# Mutating a minibinder against ribonuclease P protein

The target was the protein component of ribonuclease P from Prevotellaceae.

Target sequence: MAQERRNTLCKEERLHGRNAVENLFKKAGSRSMVSFPLRVVYAISEAEEDRDVKVRMLVSVPKKHFKRAVKRNRVKRQVREAYRKNKHSLCDSIAAMPLACLDMAFVWLDDELHSSAEVEKRVVKLLQRIEERINRGGDATAAERQ

Starting binder sequence: GPPSIEEIYARNLEGALKVLKKNVDSVKDEKIKSRLKIILETGEYNMEGLKDIARSLLKTHKFTEDEKSKLRAFLQ

Backbone model:
Amino acid sequence: MAQERRNTLCKEERLHGRNAVENLFKKAGSRSMVSFPLRVVYAISEAEEDRDVKVRMLVSVPKKHFKRAVKRNRVKRQVREAYRKNKHSLCDSIAAMPLACLDMAFVWLDDELHSSAEVEKRVVKLLQRIEERINRGGDATAAERQ
Amino acid sequence: GPPSIEEIYARNLEGALKVLKKNVDSVKDEKIKSRLKIILETGEYNMEGLKDIARSLLKTHKFTEDEKSKLRAFLQ
Repeated sequence: MAQERRNTLCKEERLHGRNAVENLFKKAGSRSMVSFPLRVVYAISEAEEDRDVKVRMLVSVPKKHFKRAVKRNRVKRQVREAYRKNKHSLCDSIAAMPLACLDMAFVWLDDELHSSAEVEKRVVKLLQRIEERINRGGDATAAERQ
Repeated sequence: GPPSIEEIYARNLEGALKVLKKNVDSVKDEKIKSRLKIILETGEYNMEGLKDIARSLLKTHKFTEDEKSKLRAFLQ
């Protein structure tokens, strides 16, 4: 089992900044997937040179779902925890692709809290689906496939 | 304080999807209706493809003014 791998989430792995977020949501190649209560919006891009940290993520919990910040922050922690524990296979897949970078935004969709186990299940499913799509397109001309 | 940029984009996407879901059964173009039904059922789509559907429907479908506003915010 790979349970002894380090499950950290450093600041370089956090997607932030107006340009980066706008590019993620506006790019022609950006995609969405849903595993309720989560949506992920993601995009692959090509950097000018390989970077040490190639995969970045953010979590958005819109105020319309929870007016109290305590609940919104709880959801953010649940999603980040699930991500850092389960990111390794997807990160390895991107690392194997020269110049590739992956940005992801996890968006909470429900008005109710969910258990940490349920959140983890949904994050794992989304990460697996992204990885499957990336690997399916990666055989010959991955950066240009739709 | 003001909403974060990612909250704005996420809210606009969700608002557009709600409008499209409410209206899908009354869409007259069968090709657009069929494609939109798959997107709404699966939740999986290319973002530009969803925007193309929204732009096409703004030209051809009768939305309320509130619905038009939500679609336009998404398309910005």

All structures and mutation effects described here were computed, with none measured experimentally.

## I to L at position 5, E to K at position 48

The starting binder served as the first template. Its I5, in helix 1, rested against target R18 and V21, and its E48, in helix 3, against target A28.

Predicted binding was about the same, so the template stayed. L5 kept both neighbors, as might be expected of a similar hydrophobic residue, and K48 added a backbone hydrogen bond to A28. Elsewhere, contacts were both gained and lost.

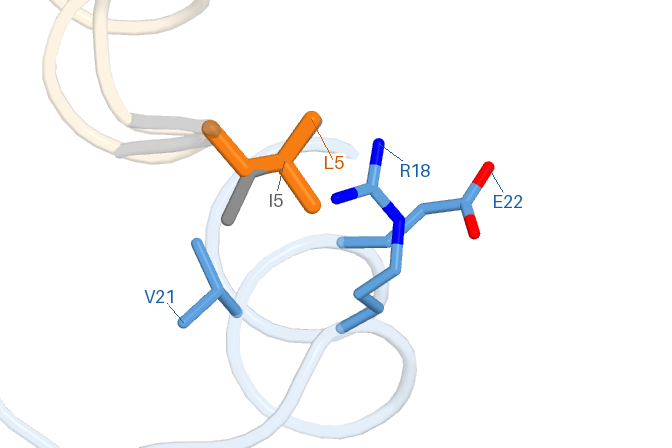
I to L at position 5 beside target R18, V21 and E22, with the old side chain gray, the new one orange and target residues blue. Throughout, dashed lines are the polar contacts of just the one model drawn; the text counts only contacts that most of the models share.

## G to A at position 1, G to F at position 43

The binder's G1 backbone hydrogen-bonded to target K63, while G43, in a loop, grazed target S32, M33, V34 and R39.

The calculation strongly disfavored this mutant and found no reliable binding orientation. A phenyl ring may not fit where glycine approached the target's strands.

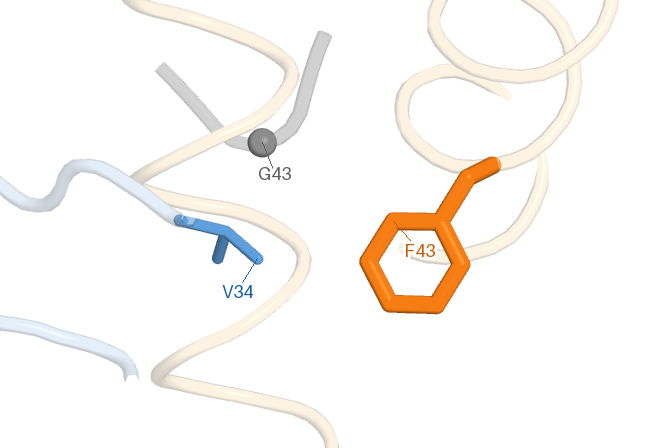
G to F at position 43 near target V34, overlaid on the template's pose.

## E to Y at position 14, G to L at position 43

Binder E14, in helix 1, only brushed target K64 and L109, and G43 lay beside the strand carrying target S32.

This was a far poorer predicted binder, with no dependable placement. Crowding at position 43 was again a plausible cause.

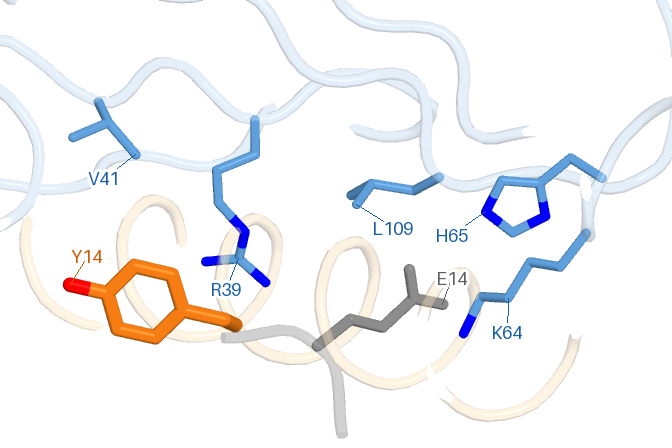
E to Y at position 14 near target R39, K64 and L109, overlaid on the template's pose.

## E to Y at positions 6 and 14

Binder E6 leaned on target L58, while E14 skimmed target K64 and L109.

The modelled interaction was essentially unchanged, and neither mutation was kept. Y6 reached a largely hydrophobic target patch including V21, F25, L58 and V107, but binder E7 lost its hydrogen bond to target K63, perhaps offsetting the gain. Y14 made little contact, and its tolerance here pointed to L43 as the previous mutant's problem.

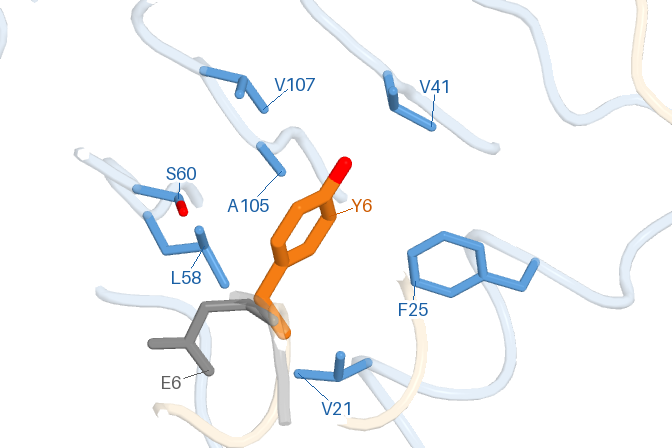
E to Y at position 6 among target V21, F25, L58 and V107.

## E to N at position 14, G to L at position 43

An amide replaced the acid near target K64, and leucine again replaced the glycine near target V34.

By the model, this mutant was much less likely to bind, and its position was uncertain. L43 had now fared badly with two different partners, adding to the suspicion of crowding.

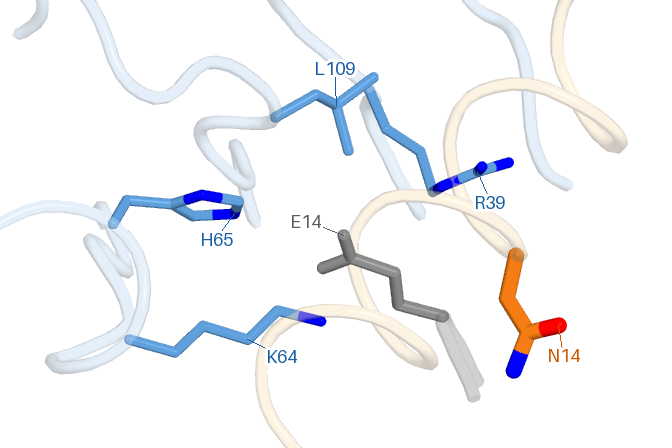
E to N at position 14 near target R39, K64 and L109, overlaid on the template's pose.

## G to W at positions 1 and 43

The largest side chain replaced both the glycine bonded to target K63 and the one beside target S32 and V34.

The modelled interaction became far weaker, leaving no trustworthy complex. Position 43 may need glycine's small size or unusual backbone freedom, though it was never mutated alone.

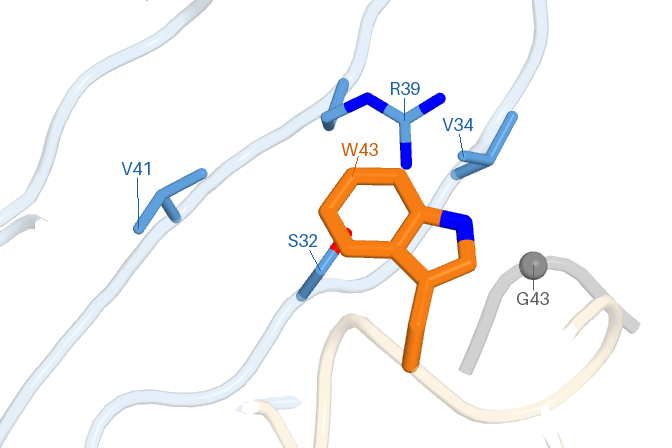
G to W at position 43 near target S32, V34 and R39, overlaid on the template's pose.

## E to F at position 44, M to L at position 47

Binder E44 touched target M33 and formed salt bridges with R129 and R133. Binder M47 lay against target S30 and V41.

The calculation disfavored the pair. F44 touched M33 and R133 but could form no salt bridges. L47 kept a backbone bond to S30 and exchanged V41 for target F25. Losing either the charge pairing or methionine's reach could have been responsible.

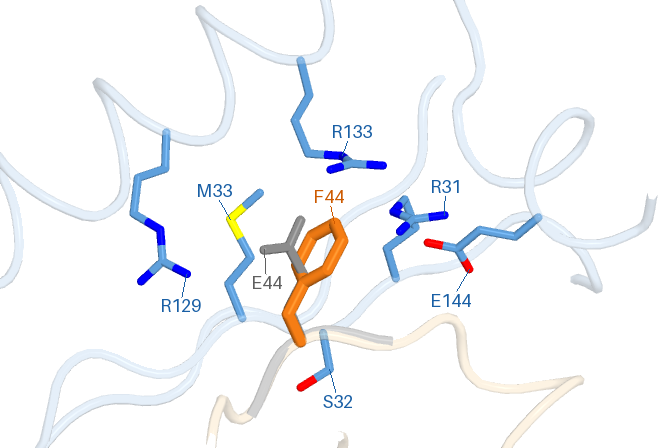
E to F at position 44 beside target M33, R129 and R133.

## E to Q at position 14, N to F at position 46

Binder E14 had only glancing contacts, whereas loop residue N46 hydrogen-bonded to the backbone of target A28.

The result was a much poorer predicted binder that could not be placed reliably. Since position 14 had tolerated tyrosine, the bulky ring at 46 seemed the likelier cause.

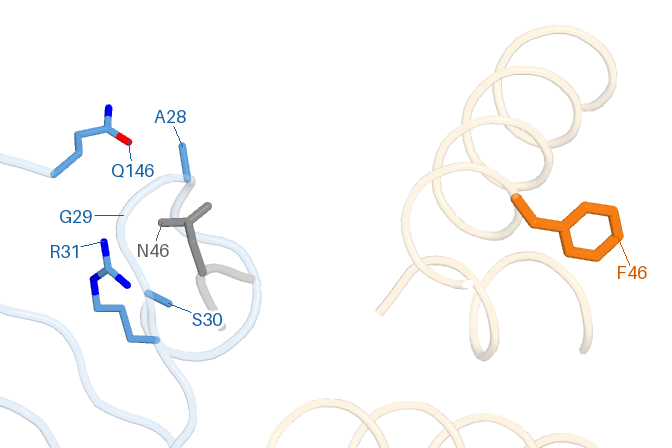
N to F at position 46 near target A28, S30 and R31, overlaid on the template's pose.

## R to N at position 11, N to T at position 46

Binder R11, in helix 1, had no consistent target partner, and N46 bonded to target A28.

The calculation strongly favored this mutant, which became the template. N11 lightly touched target P62 and K64, and T46 settled against target R31. Removing a positive charge near a basic surface may have helped, as may compact, branched threonine in the loop. The modest contact changes did not explain so large a gain.

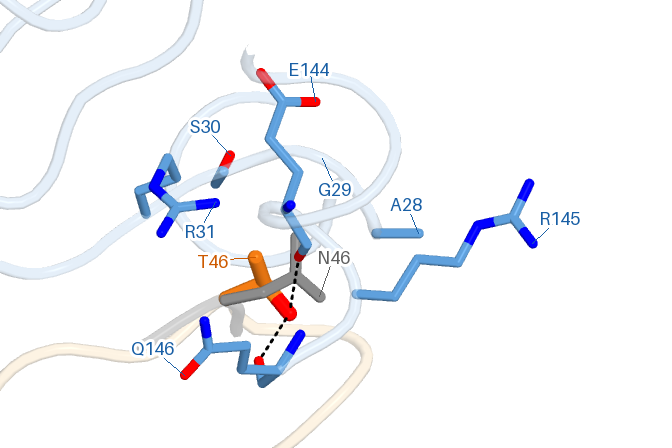
N to T at position 46 beside target A28, S30 and R31.

## E to D at position 6, A to L at position 10

In the new template, E6 contacted target L58, and A10, a helical turn along, contacted target V107.

The modelled interaction got weaker. Both contacts survived, D6 added a hydrogen bond to target S60, and L10 reached target F25, so the contacts offered no clear reason.

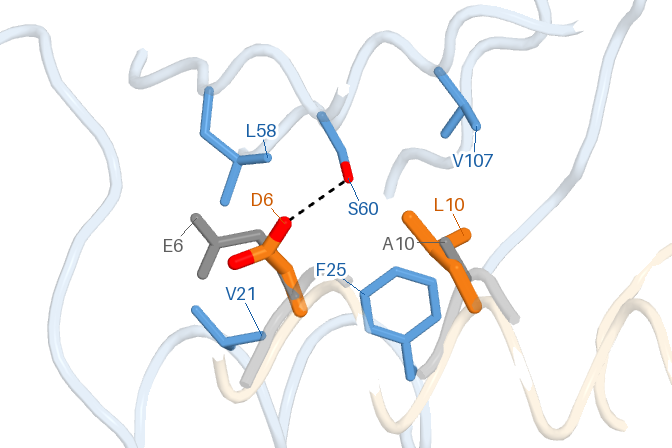
E to D at position 6 and A to L at position 10 near target F25, L58, S60 and V107.

## A to Q at position 10, E to D at position 48

Binder A10 sat against target V107. In this template, E48 both touched target A28 and shared a backbone hydrogen bond with it.

Binding was much less likely, by the model. D48 preserved those contacts, and Q10 gained a hydrogen bond to target R39. Placing a larger, polar group against hydrophobic V107 may have cost more than that bond returned.

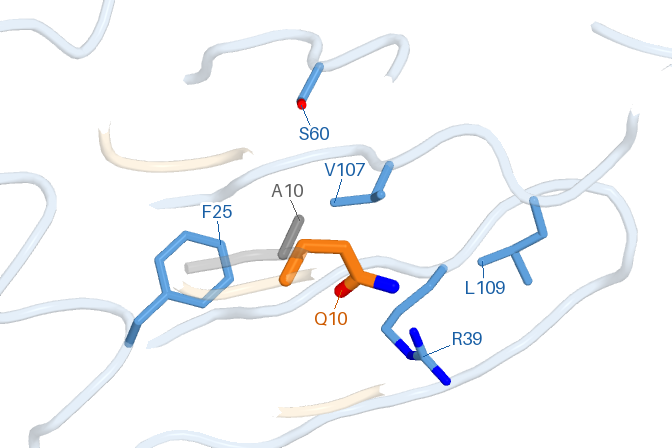
A to Q at position 10 beside target F25, R39 and V107.

## I to V at position 5, E to K at position 6

These neighbors in helix 1 rested on target V21 and L58, respectively.

Together the mutations gave a far poorer predicted binder. V5 still touched V21, and K6 gained a hydrogen bond to the backbone of target V59. However, K6 also approached target K76 and R80, suggesting repulsion between positive charges.

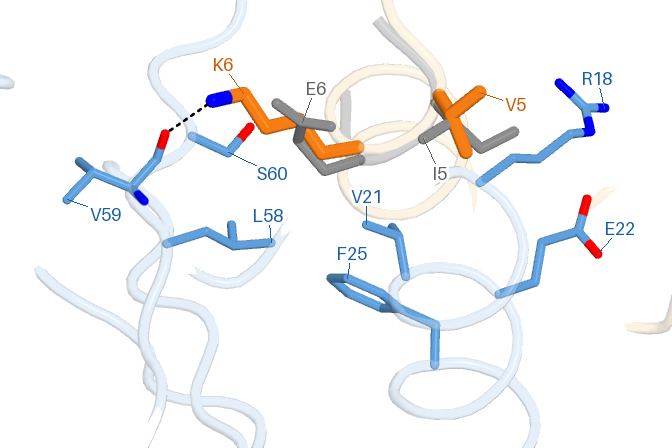
I to V at position 5 and E to K at position 6 near target V21, L58 and V59.

## E to W at position 7, A to N at position 10

Binder E7 lay against target P62 and hydrogen-bonded to the K63 backbone. Binder A10 touched target V107.

This mutant was heavily disfavored by the calculation. W7 retained P62 but lost the hydrogen bond, and binder G1 also lost its bond to K63. N10 met target F25 and V107. Both the missing bonds and an amide in hydrophobic surroundings could have hurt.

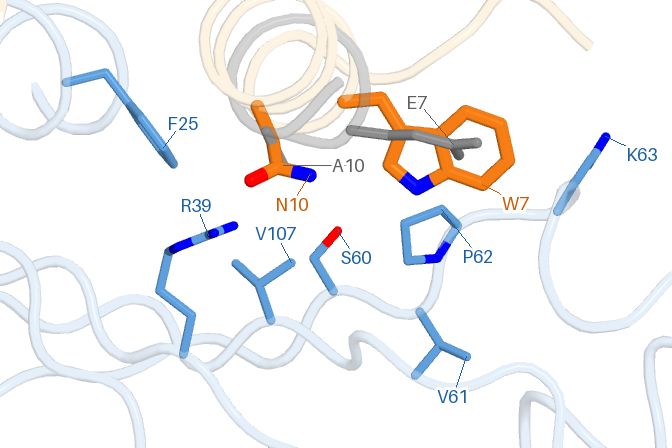
E to W at position 7 and A to N at position 10 near target F25, P62, K63 and V107.

## E to L at position 7, E to Y at position 14

Binder E7 engaged target P62 and K63, and in this template E14 formed a salt bridge with target R39.

The modelled interaction weakened greatly. L7 kept only P62, and Y14 traded the salt bridge for contact with target K64. The backbone bonds from binder G1 and E48 also vanished. Nonpolar contact apparently could not replace these polar links.

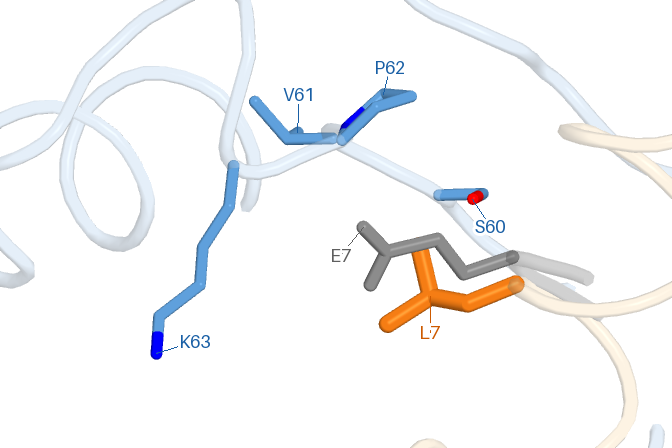
E to L at position 7 beside target P62 and K63.

## E to K at position 7, E to D at position 14

This mutant reversed the charge of the residue bonded to target K63 and shortened the acid paired with target R39.

By the model, it was far less likely to bind. D14 found another salt bridge, with target K64, but both hydrogen bonds to K63 disappeared. K7 sat near target R72 and K76, which probably repelled it.

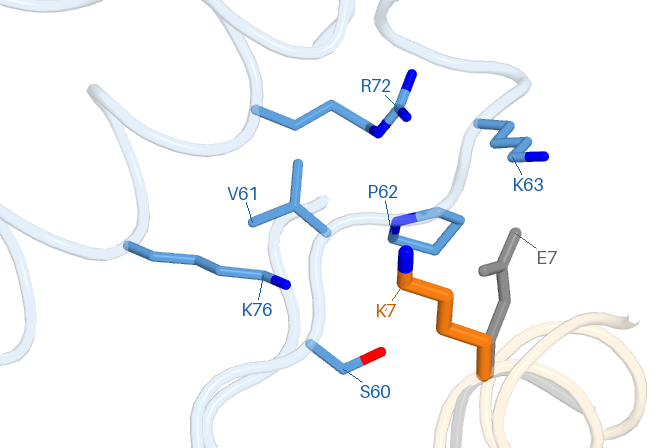
E to K at position 7 near target K63, R72 and K76.

## Y to K at position 45, G to S at position 49

Binder Y45 lay against target S32, paired backbones with it, and made further hydrogen bonds to S32 and R39. Binder G49, in helix 3, had no lasting target contact.

The calculation strongly disfavored the mutant and yielded no convincing arrangement. Lysine may have been repelled by R39, or serine may have disturbed the binder's local shape.

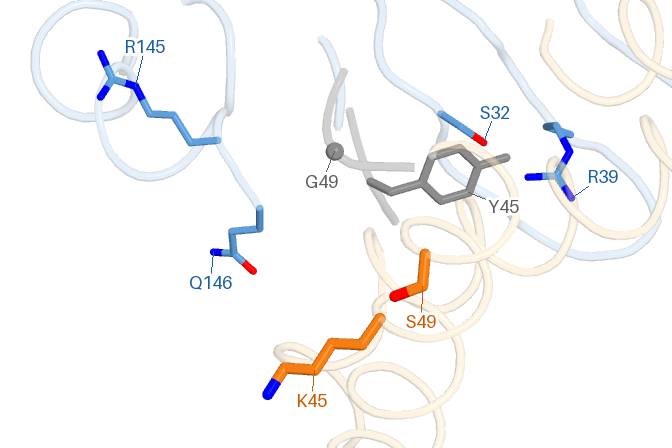
Y to K at position 45 and G to S at position 49 with target S32 and R39, overlaid on the template's pose.

## Y to F at position 45, E to G at position 48

These mutations removed the hydroxyl from Y45, which bonded to target S32 and R39, and the side chain from E48, which touched target A28.

The mutant was a better predicted binder and became the template. F45 lay against S32 and R39, and both positions kept their backbone hydrogen bonds. Binder G43 gained a bond to S32, and M47 reached A28. Trimming the side chains may have let this segment sit more snugly, though neither mutation was tested separately.

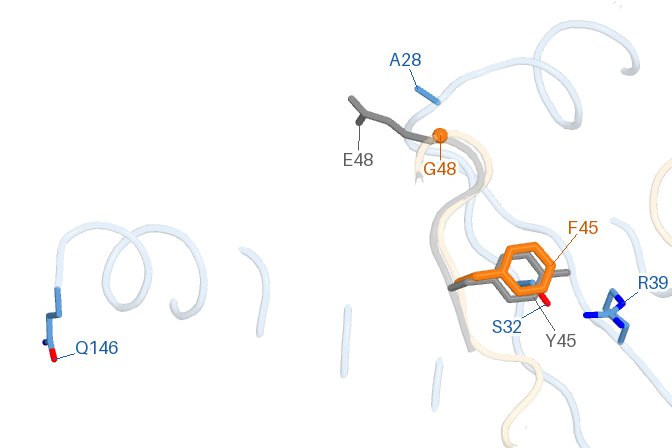
Y to F at position 45 and E to G at position 48 beside target A28, S32 and R39.

## E to R at position 7, M to R at position 47

Binder E7 contacted target P62 and K63, while M47 nestled against target A28, S30 and V41.

The modelled interaction became weaker, and the template stayed. R47 hydrogen-bonded to the backbones of target F25 and K26 but left V41. R7 lost the bond to K63, as did binder G1, and brought positive charge near target K63 and K76. These costs probably outweighed the new bonds.

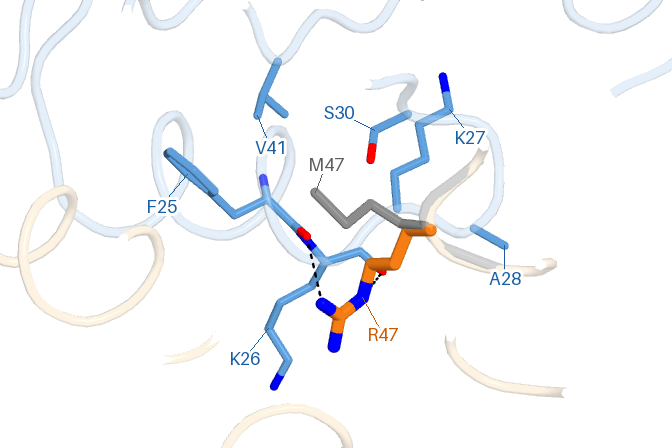
M to R at position 47 among target F25, K26, S30 and V41.

## The final design and what the predictions favor

The best design carried R to N at position 11, Y to F at position 45, N to T at position 46 and E to G at position 48. It was a far better predicted binder than the start, with a confidently modelled interface.

Final binder sequence: GPPSIEEIYANNLEGALKVLKKNVDSVKDEKIKSRLKIILETGEFTMGGLKDIARSLLKTHKFTEDEKSKLRAFLQ

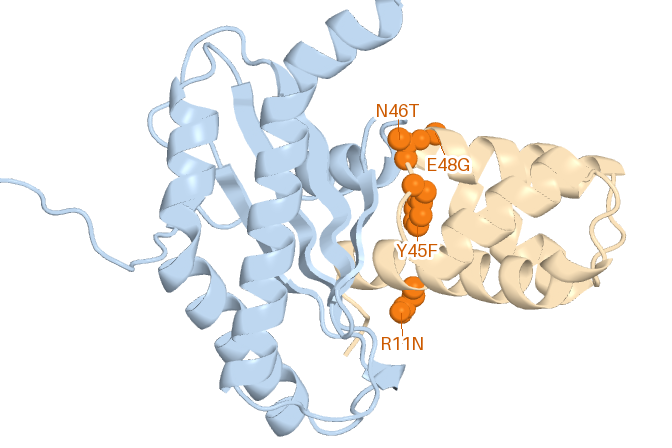
The final complex, with the target pale blue, the binder pale orange and side chains that differ from the start as orange spheres.

Two binder segments carried the interface. In helix 1, the predictions favored a hydrophobic residue at 5 against target V21, and small alanine at 10 against V107. Binder Y9, never varied, rested on target E22, F25 and K26. Glutamate suited position 7, where it bonded to the backbone of target K63, and every mutant replacing it fared worse. Glutamates also served at 6 and 14, beside target L58 and R39, although the starting binder tolerated tyrosines there.

Across binder positions 43 to 48, the predictions favored backbone hydrogen bonds to target A28, S30 and S32. The preferred residues were glycine at 43, an acid at 44 facing target R129, an aromatic ring at 45, compact threonine at 46, methionine at 47 reaching target V41, and glycine at 48.

Because mutations came in pairs, these preferences remain inferences. The calculations argued against bulk at 43 or 46, larger residues at 10, and positive charge at 6 or 7, even where a mutant made extra contacts.